# Mutations at the interface between a nanobody and a THUMP domain-containing protein

## The starting design

The starting design is a 122-residue nanobody (VHH) modelled against a THUMP domain-containing protein from Sinomicrobium; the target sequence may represent a single domain. All structures are predictions, and every effect on binding is judged from their computed interface scores rather than measured.

Target sequence: MLRYLKFLIRSTNQHGIHSPFVYVYVTRGLYRGRKYKGPKHRRILFRTMAYFKSKSIHIADLSDNNLCDALRKYFPGISVKPEGVSDISCYNKPLRPDEVSRFLNETIFKDDHILVLEKIHETPASEDAWQIVKKNTKVTVTVDLFYLGLVFFRKGQVREDFVIRP

Starting nanobody: QVQLQESGGGLVQAGGSLRLSCAASGSLNKDDTLGWYRQAPGKEREFVATIRENGITNYADSVKGRFTISRDNAKNTVYLQMNSLKPEDTAVYYCAVYRLTVRGGPSFDYYWGQGTQVTVSS

Co-folded model of the target and the binder:
Amino acid sequence: MLRYLKFLIRSTNQHGIHSPFVYVYVTRGLYRGRKYKGPKHRRILFRTMAYFKSKSIHIADLSDNNLCDALRKYFPGISVKPEGVSDISCYNKPLRPDEVSRFLNETIFKDDHILVLEKIHETPASEDAWQIVKKNTKVTVTVDLFYLGLVFFRKGQVREDFVIRP
Amino acid sequence: QVQLQESGGGLVQAGGSLRLSCAASGSLNKDDTLGWYRQAPGKEREFVATIRENGITNYADSVKGRFTISRDNAKNTVYLQMNSLKPEDTAVYYCAVYRLTVRGGPSFDYYWGQGTQVTVSS
């Protein structure tokens, strides 16, 4: 709760967003998205997938039955693929700085790939991992939604980090 | 396809003013977002200002109150009025157009100008 209050002070709503890419995602995808059931980080993931019309997903921990069941229910046509070849990646493992750094450095991301890191503010380690992501040279745009982080690799777009109220 | 050409850069004393223009070849769509970015030596390109078709503007904190973005849709031109210039404003200034594409999901095409040098001497 106190962590969320500190986040709110740093965050903005749609009126503080200069990027049309981020603005339209926030207003049409995040704020007006379909109501899904489950934890907030999963509901945001599903709204993100629906907005970007993702057809394939990489799931870092395939033993997550709640995620897999929800994907079958909400996205029955979705293909599960390895990292680097999917439209979107869900990093649903505990965020550790060294593991996240290795994942970013060893994976070749398509220009339009979306990496989703769950629970980026849950522990000091996850906070450190999130800072590593924001400084990685492959990363162009990040969106901090408190419950998860969105990571984009869009070439031609300047490096920018947004902190957005979910 | 949009081609962008900036003009109006130059050398100016601190406290002075410059007005940048960016002419687009071809038609701007009414939903395009127009913007200015800058890149100082040894630094990454950074956001300066944007303006949407509906007139909503956004500014980087470092330029808020000093810079004004405007657009003239009839001339396919975006302007950046820069007042109270500081040496820290020294950079190459780039014009940008963000164009929404809707096929296969929401996306944006980005068009960049070649840049114009602004040098602010102390």
């Amino acid at each position: 709760m106190l962590r969320y209050l500190k986040f709110l002070i740093r965050s903005t709503n749609q009126h503080g967003i200069h990027s049309p890419f981020v603005y339209v995602y926030v207003t049409r995808g995040l704020y007006r998205g379909r109501k899904y059931k489950g934890p907030k980080h999963r509901r945001i993931l599903f709204r993100t997938m629906a907005y970007f019309k993702s057809k394939s997903i990489h799931i870092a921990d395939l033993s997550d039955n709640n995620l897999c069941d929800a994907l079958r229910k909400y996205f029955p046509g979705i293909s599960v693929k390895p990292e680097g070849v999917s439209d979107i990646s869900c990093y649903n493992k505990p965020l550790r700085p060294d593991e996240v750094s290795r994942f970013l450095n060893e994976t070749i991301f398509k220009d339009d790939h979306i990496l989703v890191l769950e629970k980026i503010h849950e522990t000091p380690a996850s906070e450190d991992a999130w800072q590593i992501v924001k400084k990685n040279t492959k990363v162009t745009v990040t969106v901090d939604l408190f419950y998860l982080g969105l990571v984009f690799f869009r070439k031609g777009q300047v490096r920018e980090d947004f902190v957005i109220r979910p | 396809q949009v081609q962008l050409q900036e003009s109006g850069g130059g050398l100016v004393q601190a406290g002075g003013s410059l007005r940048l223009s960016c002419a687009a070849s071809g038609s701007l769509n009414k939903d395009d977002t127009l913007g200015w970015y800058r890149q100082a030596p040894g630094k990454e390109r950074e956001f300066v200002a944007t303006i949407r078709e509906n007139g909503i503007t956004n500014y980087a904190d470092s330029v808020k109150g000093r810079f004004t973005i405007s657009r003239d849709n009839a001339k396919n031109t975006v302007y950046l009025q820069m007042n109270s210039l500081k040496p820290e404003d020294t950079a190459v200034y780039y014009c940008a157009v963000y164009r929404l594409t809707v096929r296969g999901g929401p996306s944006f095409d980005y068009y960049w100008g070649q840049g114009t040098q602004v040098t602010v001497s102390s």

Numbering runs sequentially along each chain, without an antibody scheme. The nanobody's CDR2 lies along the target loop H15–H18 and reaches target Y23, while framework F47 rests against target H18. CDR1 and CDR3 meet at target P20, and CDR3 extends over target F21, V24, Y51, R154 and Q157. Framework Y37 and W112 contact target V158, and framework E44 forms a salt bridge with target R159.

Each variant is made from, and compared with, the best design so far, called the reference. Mutations always refer to the nanobody.

## T50->S and N58->Q

In CDR2, T50 hydrogen-bonds to the backbone of target H18, while N58 bonds to the backbone of target H15 and lies against H18. The variant is predicted to bind far worse and has no reliable placement. Serine lacks threonine's methyl group and glutamine extends the amide's reach, so either could disturb the fit along this loop.

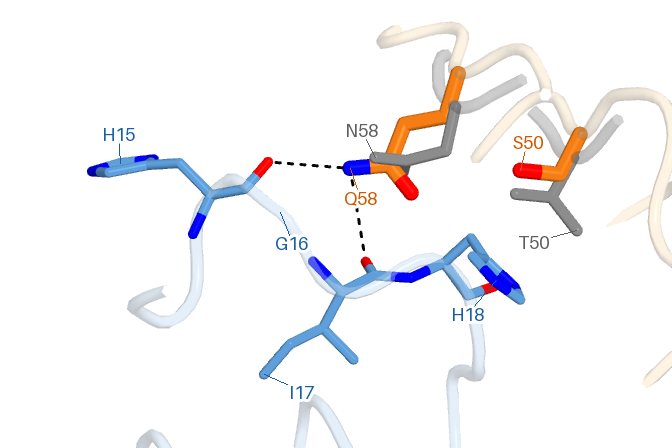
T50->S and N58->Q beside target H15–H18, with old side chains in gray, new ones in orange and target residues in blue. Dashes in these pictures mark polar contacts in a single prediction; some don't hold up in repeat predictions, and the text doesn't count them.

## L100->V

L100, in CDR3, has no consistent contact with the target. With valine, predicted affinity is lower and the binding position becomes uncertain. The contacts do not explain this, though a β-branched residue might alter the loop's shape.

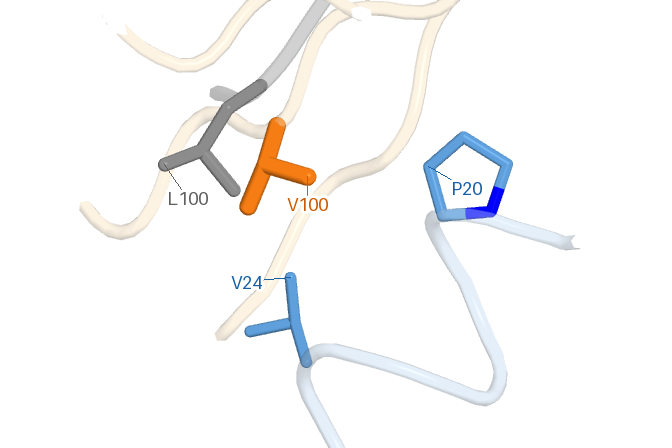
L100->V with target P20 and V24.

## Y110->F

CDR3 residue Y110 rests on target Q157 and hydrogen-bonds to it and to target R154. Phenylalanine comes out far behind in the prediction, without a dependable pose. Only the hydroxyl is removed, which suggests that this polar patch favors a ring with a polar tip.

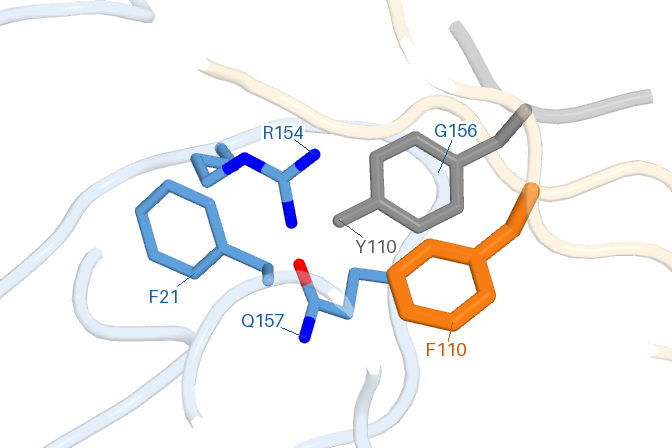
Y110->F with target F21, R154, G156 and Q157.

## R52->L and S107->A

R52, in CDR2, bonds to the backbone of target I17 and lies against target Y23; S107, in CDR3, only grazes target R154. The pair is inferior by the score, and its placement is unresolved. Leucine may cover Y23 less well than arginine's flat guanidinium group, but the loss of the serine hydroxyl could also contribute.

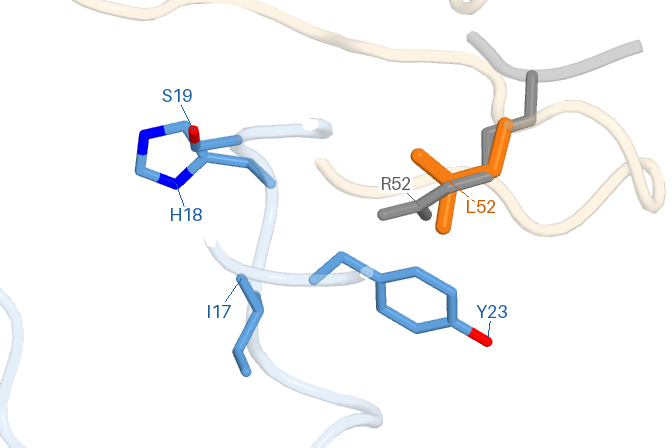
R52->L with target I17, H18, S19 and Y23.

## S107->R

This variant alters only S107, with its marginal contact to target R154. Predicted affinity is essentially unchanged, and the starting design remains the reference. The arginine finds no lasting partner, and nanobody N58 loses its bond to target H15. Position 107 appears to contribute little in this pose.

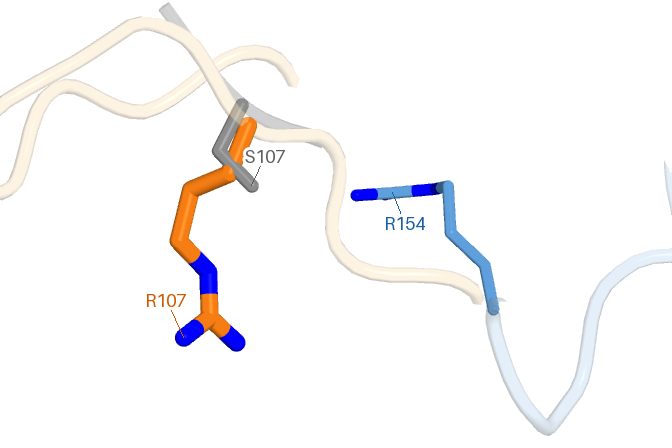
S107->R beside target R154.

## Y98->M and F108->W

Both residues lie in CDR3. Y98 contacts target P20, while F108 covers target P20, F21 and V24 and bonds through its backbone to target R154. The variant is predicted to bind better and becomes the reference.

M98 retains the P20 contact. W108 keeps F21 and the backbone bond, leaves P20 and V24, and now lies against target V141, R154 and Q157, hydrogen-bonding to Q157. Nanobody L100 engages target F21 and V24, and framework Y37 gains a bond to target H18. Flexible methionine and the broader indole may allow a closer fit, although their effects cannot be separated.

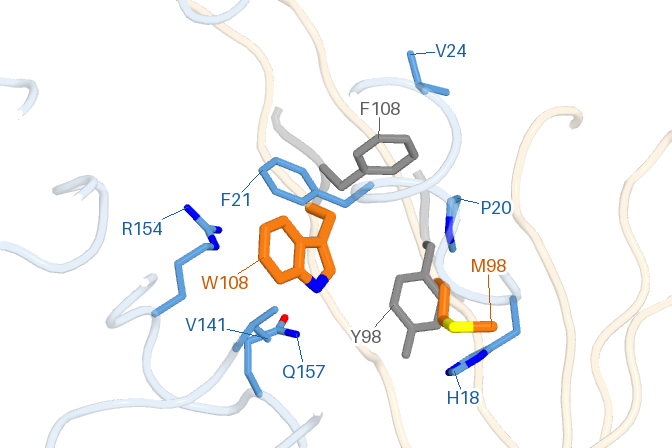
Y98->M and F108->W with target H18, P20, F21, V24, V141, R154 and Q157.

## P106->W and S107->N

In the new reference, CDR3 residue P106 sits against target Y51 and F52, and S107 brushes target F21 and R154. Predicted affinity is far lower for this pair, which yields no trustworthy pose. Tryptophan adds bulk and removes proline's backbone constraint, a plausible cause, though asparagine may share responsibility.

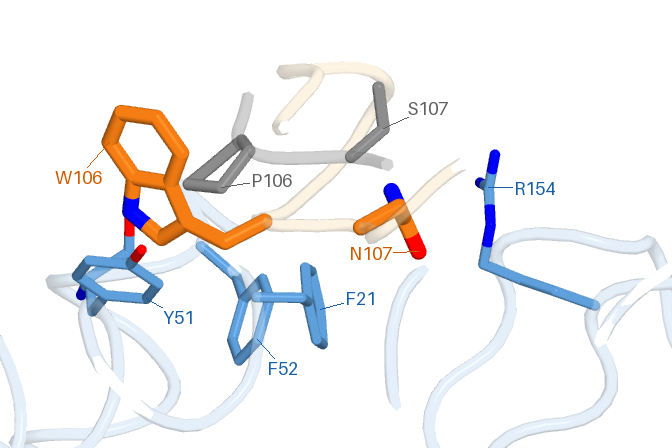
P106->W and S107->N overlaid on the reference pose, with target F21, Y51, F52 and R154.

## N58->W and Y110->N

N58 still engages target H15 and H18, while Y110 now rests on target Q157 and bonds to target E160. The combination is far inferior by the score and cannot be placed reliably. Tryptophan may crowd the histidine loop, and asparagine may be too short to replace the tyrosine.

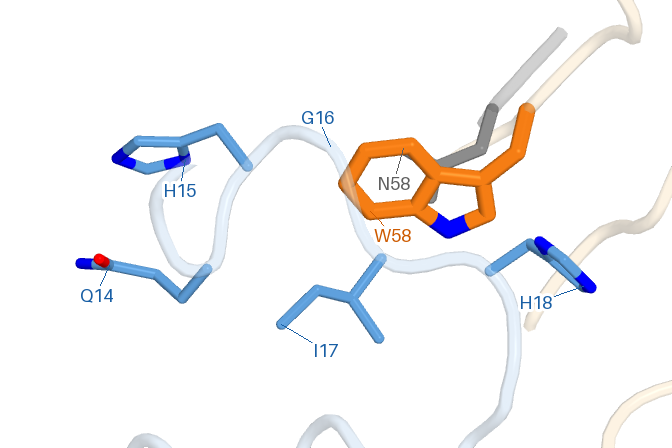
N58->W beside target Q14–H18.

## N58->H and P106->A

These mutations affect N58, at target H15 and H18, and P106, at target Y51 and F52. The variant comes out far behind in the prediction, with an uncertain binding position. Histidine changes the hydrogen-bonding geometry, while alanine offers less surface and a looser backbone; either could be responsible.

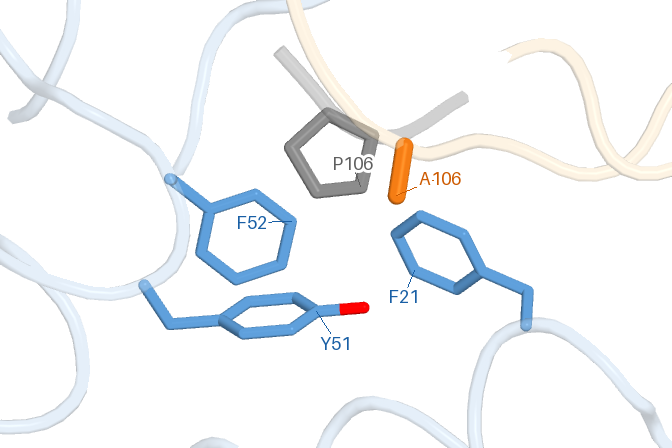
P106->A overlaid on the reference pose, with target F21, Y51 and F52.

## D109->N

D109, in CDR3, forms a salt bridge with target R154 in the reference. The asparagine variant is predicted to bind far worse and has no well-defined pose. Because size is nearly preserved, the negative charge probably matters here, either for pairing with R154 or for organizing the loop.

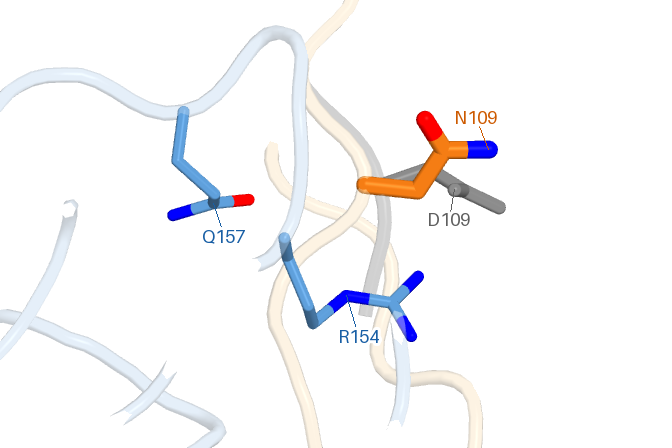
D109->N overlaid on the reference pose, with target R154 and Q157.

## D109->Y and Y110->W

This variant replaces both the salt-bridging D109 and Y110, which contacts target Q157 and E160. Again, predicted affinity is far lower and no dependable placement emerges. The charge and the original hydroxyl disappear together, and the larger rings may fit poorly against this polar stretch.

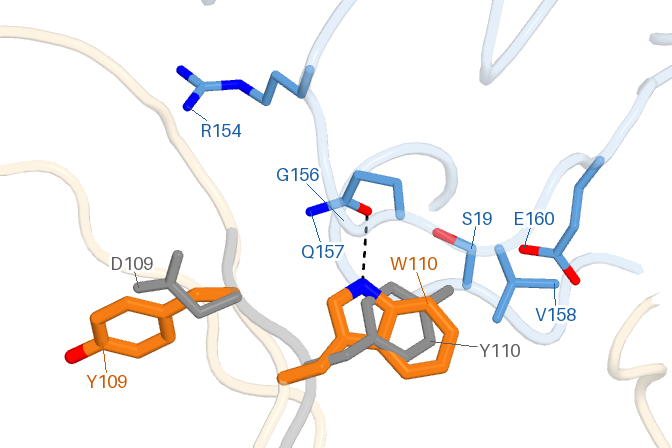
D109->Y and Y110->W with target S19, R154, G156–V158 and E160.

## R52->Y

R52 retains its bond to the backbone of target I17 and its contact with target Y23. Tyrosine is far inferior by the score, leaving the pose unresolved. Its rigid ring may hold the hydroxyl where it cannot find a partner, but no new contacts are available to confirm this.

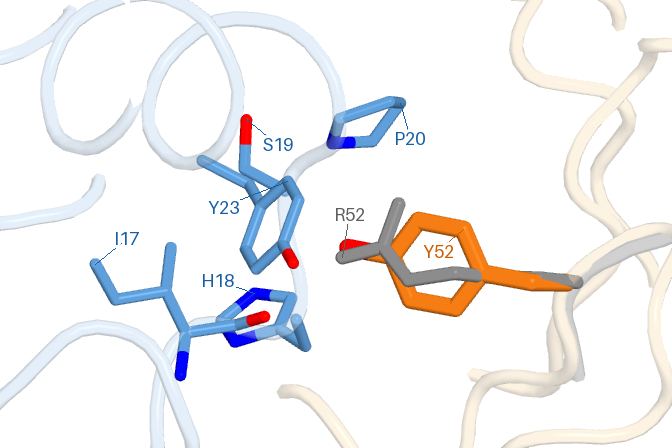
R52->Y overlaid on the reference pose, with target I17–P20 and Y23.

## P106->L and Y110->Q

The residues replaced are P106, against target Y51 and F52, and Y110, against target Q157 and E160. Together the mutations come out far behind in the prediction, with no reliable pose. Leucine stays nonpolar and glutamine can still hydrogen-bond, so the shape or rigidity of one or both original rings may matter.

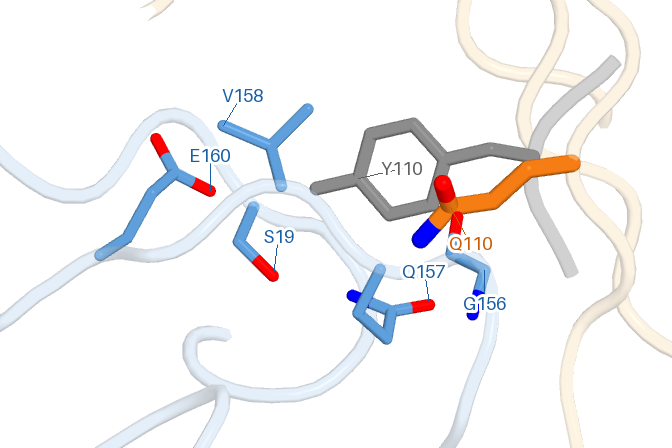
Y110->Q overlaid on the reference pose, with target S19, G156–V158 and E160.

## T33->E

T33, in CDR1, lies against target P20. With glutamate, the nanobody is predicted to bind far worse and its placement is uncertain. A longer, charged side chain probably suits this site poorly, since proline's nonpolar ring cannot compensate for burying a carboxylate.

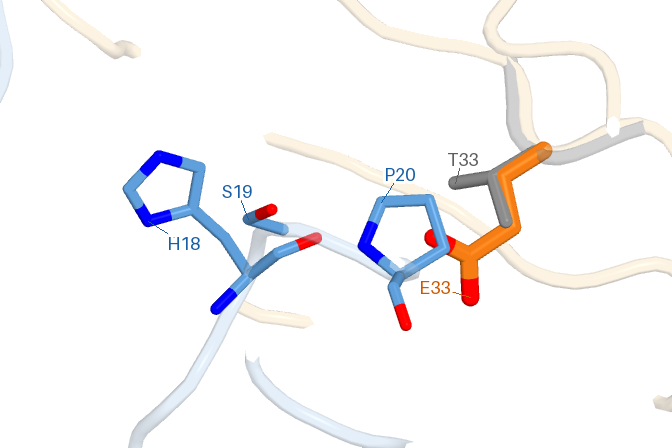
T33->E overlaid on the reference pose, with target H18, S19 and P20.

## V102->E and W108->S

In CDR3, V102 has no regular target contact, whereas W108 touches target F21, V141, R154 and Q157 and hydrogen-bonds to the last two. Predicted affinity is higher, and this variant becomes the reference, with M98 retained.

Neither new residue makes a consistent contact at this stage, but the pose shifts. Nanobody T50 now lies against target H18, N58 meets target G16, and Y110 bonds to the backbone of target V158. The nanobody loses the T33 contact with target P20, the Y37 bond to target H18 and the P106 contact with target Y51. Removing the indole may let it settle differently, but the contacts do not clearly explain the gain or assign it to either mutation.

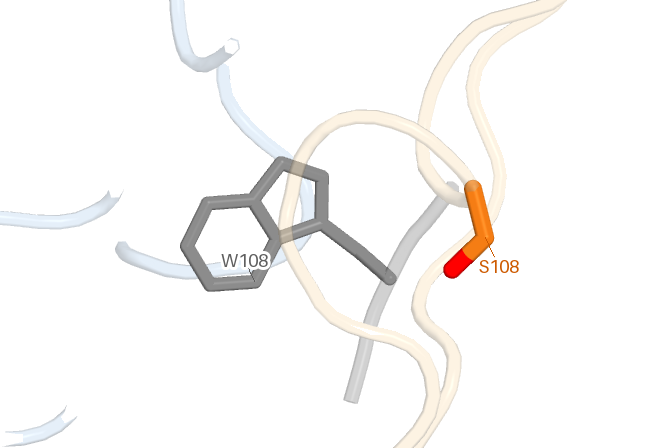
W108->S with the previous nanobody overlaid on the new pose, and no target residue close enough to be drawn.

## R52->F

In the shifted reference, R52 still bonds to the backbone of target I17 and contacts target Y23. The phenylalanine variant is superior by the score and becomes the reference.

Its ring lies against target H18, P20 and Y23, and the pose shifts again. Nanobody T33 returns to target P20, framework R45 reaches target V158, and T50 bonds to the backbone of target H18. The N58 contact with target G16, the Y110 bond to target V158 and the D109 salt bridge with target R154 are lost, so that bridge is not required in every pose.

A flat, nonpolar ring plausibly suits this cluster of target rings better than aliphatic leucine or hydroxyl-bearing tyrosine. Those were tried on different references, however, and leucine only alongside another mutation.

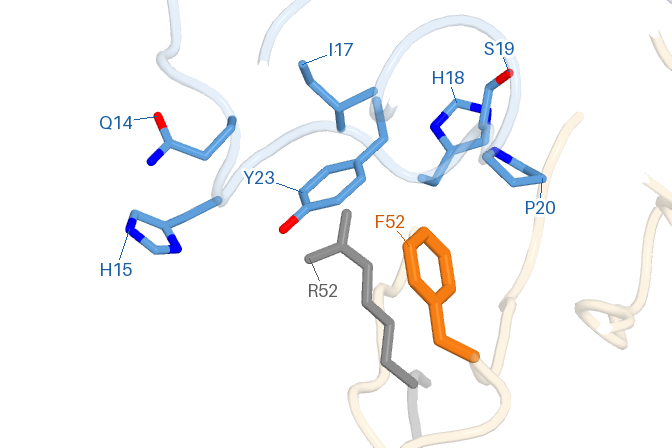
R52->F with target Q14, H15, I17–P20 and Y23.

## M98->F

M98 contacts target P20 in the current reference. Phenylalanine comes out far behind in the prediction and gives no dependable pose. Tyrosine occupied this position in the starting design, so a ring is not excluded outright, but the rearranged interface may need methionine's flexibility.

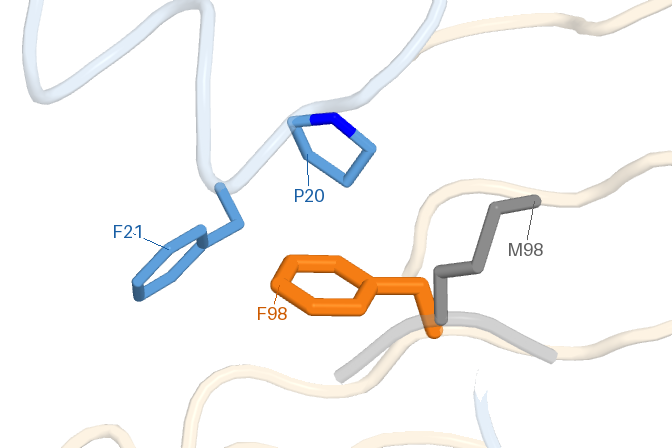
M98->F overlaid on the reference pose, with target P20 and F21.

## M98->F and P106->A

Here the replacement of M98, at target P20, is combined with that of P106, at target Y51 and F52. This variant is predicted to bind far worse and also lacks a reliable placement. M98->F alone already produces a large drop, so the result says little about alanine beyond its failure to compensate.

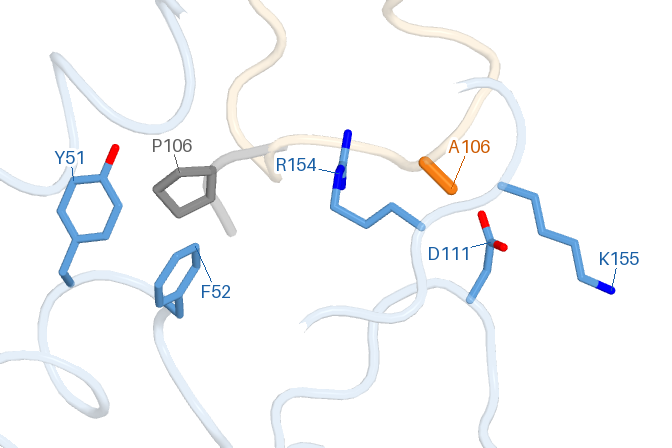
P106->A overlaid on the reference pose, with target Y51, F52, D111, R154 and K155.

## The final design

The best design is the R52->F variant. Relative to the start it carries R52->F, Y98->M, V102->E and F108->S, the last by way of tryptophan. It is predicted to bind far better than the starting design, and its interface is modelled with confidence.

Final nanobody: QVQLQESGGGLVQAGGSLRLSCAASGSLNKDDTLGWYRQAPGKEREFVATIFENGITNYADSVKGRFTISRDNAKNTVYLQMNSLKPEDTAVYYCAVMRLTERGGPSSDYYWGQGTQVTVSS

In the final model, nanobody E102 forms a salt bridge with target K53, and L100 contacts target P20 and F21. Nanobody S107 and S108 both hydrogen-bond to target R154, with S108 also touching target F21.

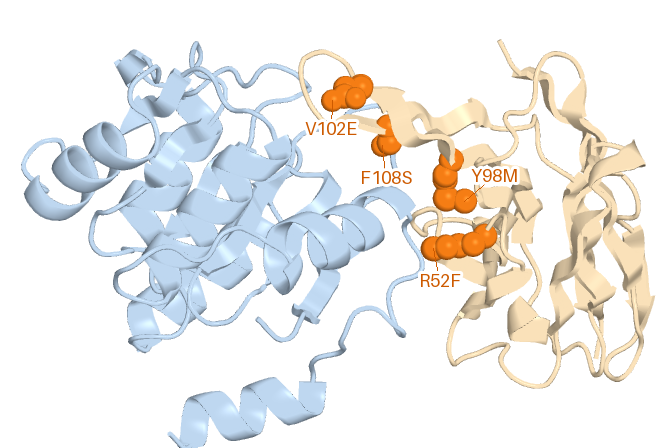
The final complex, with the target in pale blue, the nanobody in pale orange and side chains that differ from the start as orange spheres.

## What the predictions favor against this target

The predictions favor close, largely nonpolar coverage of target H18, P20, F21 and Y23. The nanobody supplies this through phenylalanine at 52, flexible methionine at 98, leucine at 100 and compact threonine at 33. T50, N58 and F47 line target H18, and P106 meets target Y51 and F52. Positions 50, 58 and 106 were changed only in pairs, so their individual requirements are less certain.

On the target's R154–R159 loop, the models favor tyrosine at 110 against Q157, small hydroxyl side chains near R154 and framework Y37, R45 and W112 around V158. Acidic E44 and E102 pair with target R159 and K53. Aspartate at 109 is worth retaining, although its salt bridge is absent from the final model.

The predictions argue against glutamate at 33, tyrosine at 52, phenylalanine at 98, valine at 100, asparagine at 109 and phenylalanine at 110, each on the reference where it was tried. Bulk at 108 appears dispensable, since the best design carries serine there.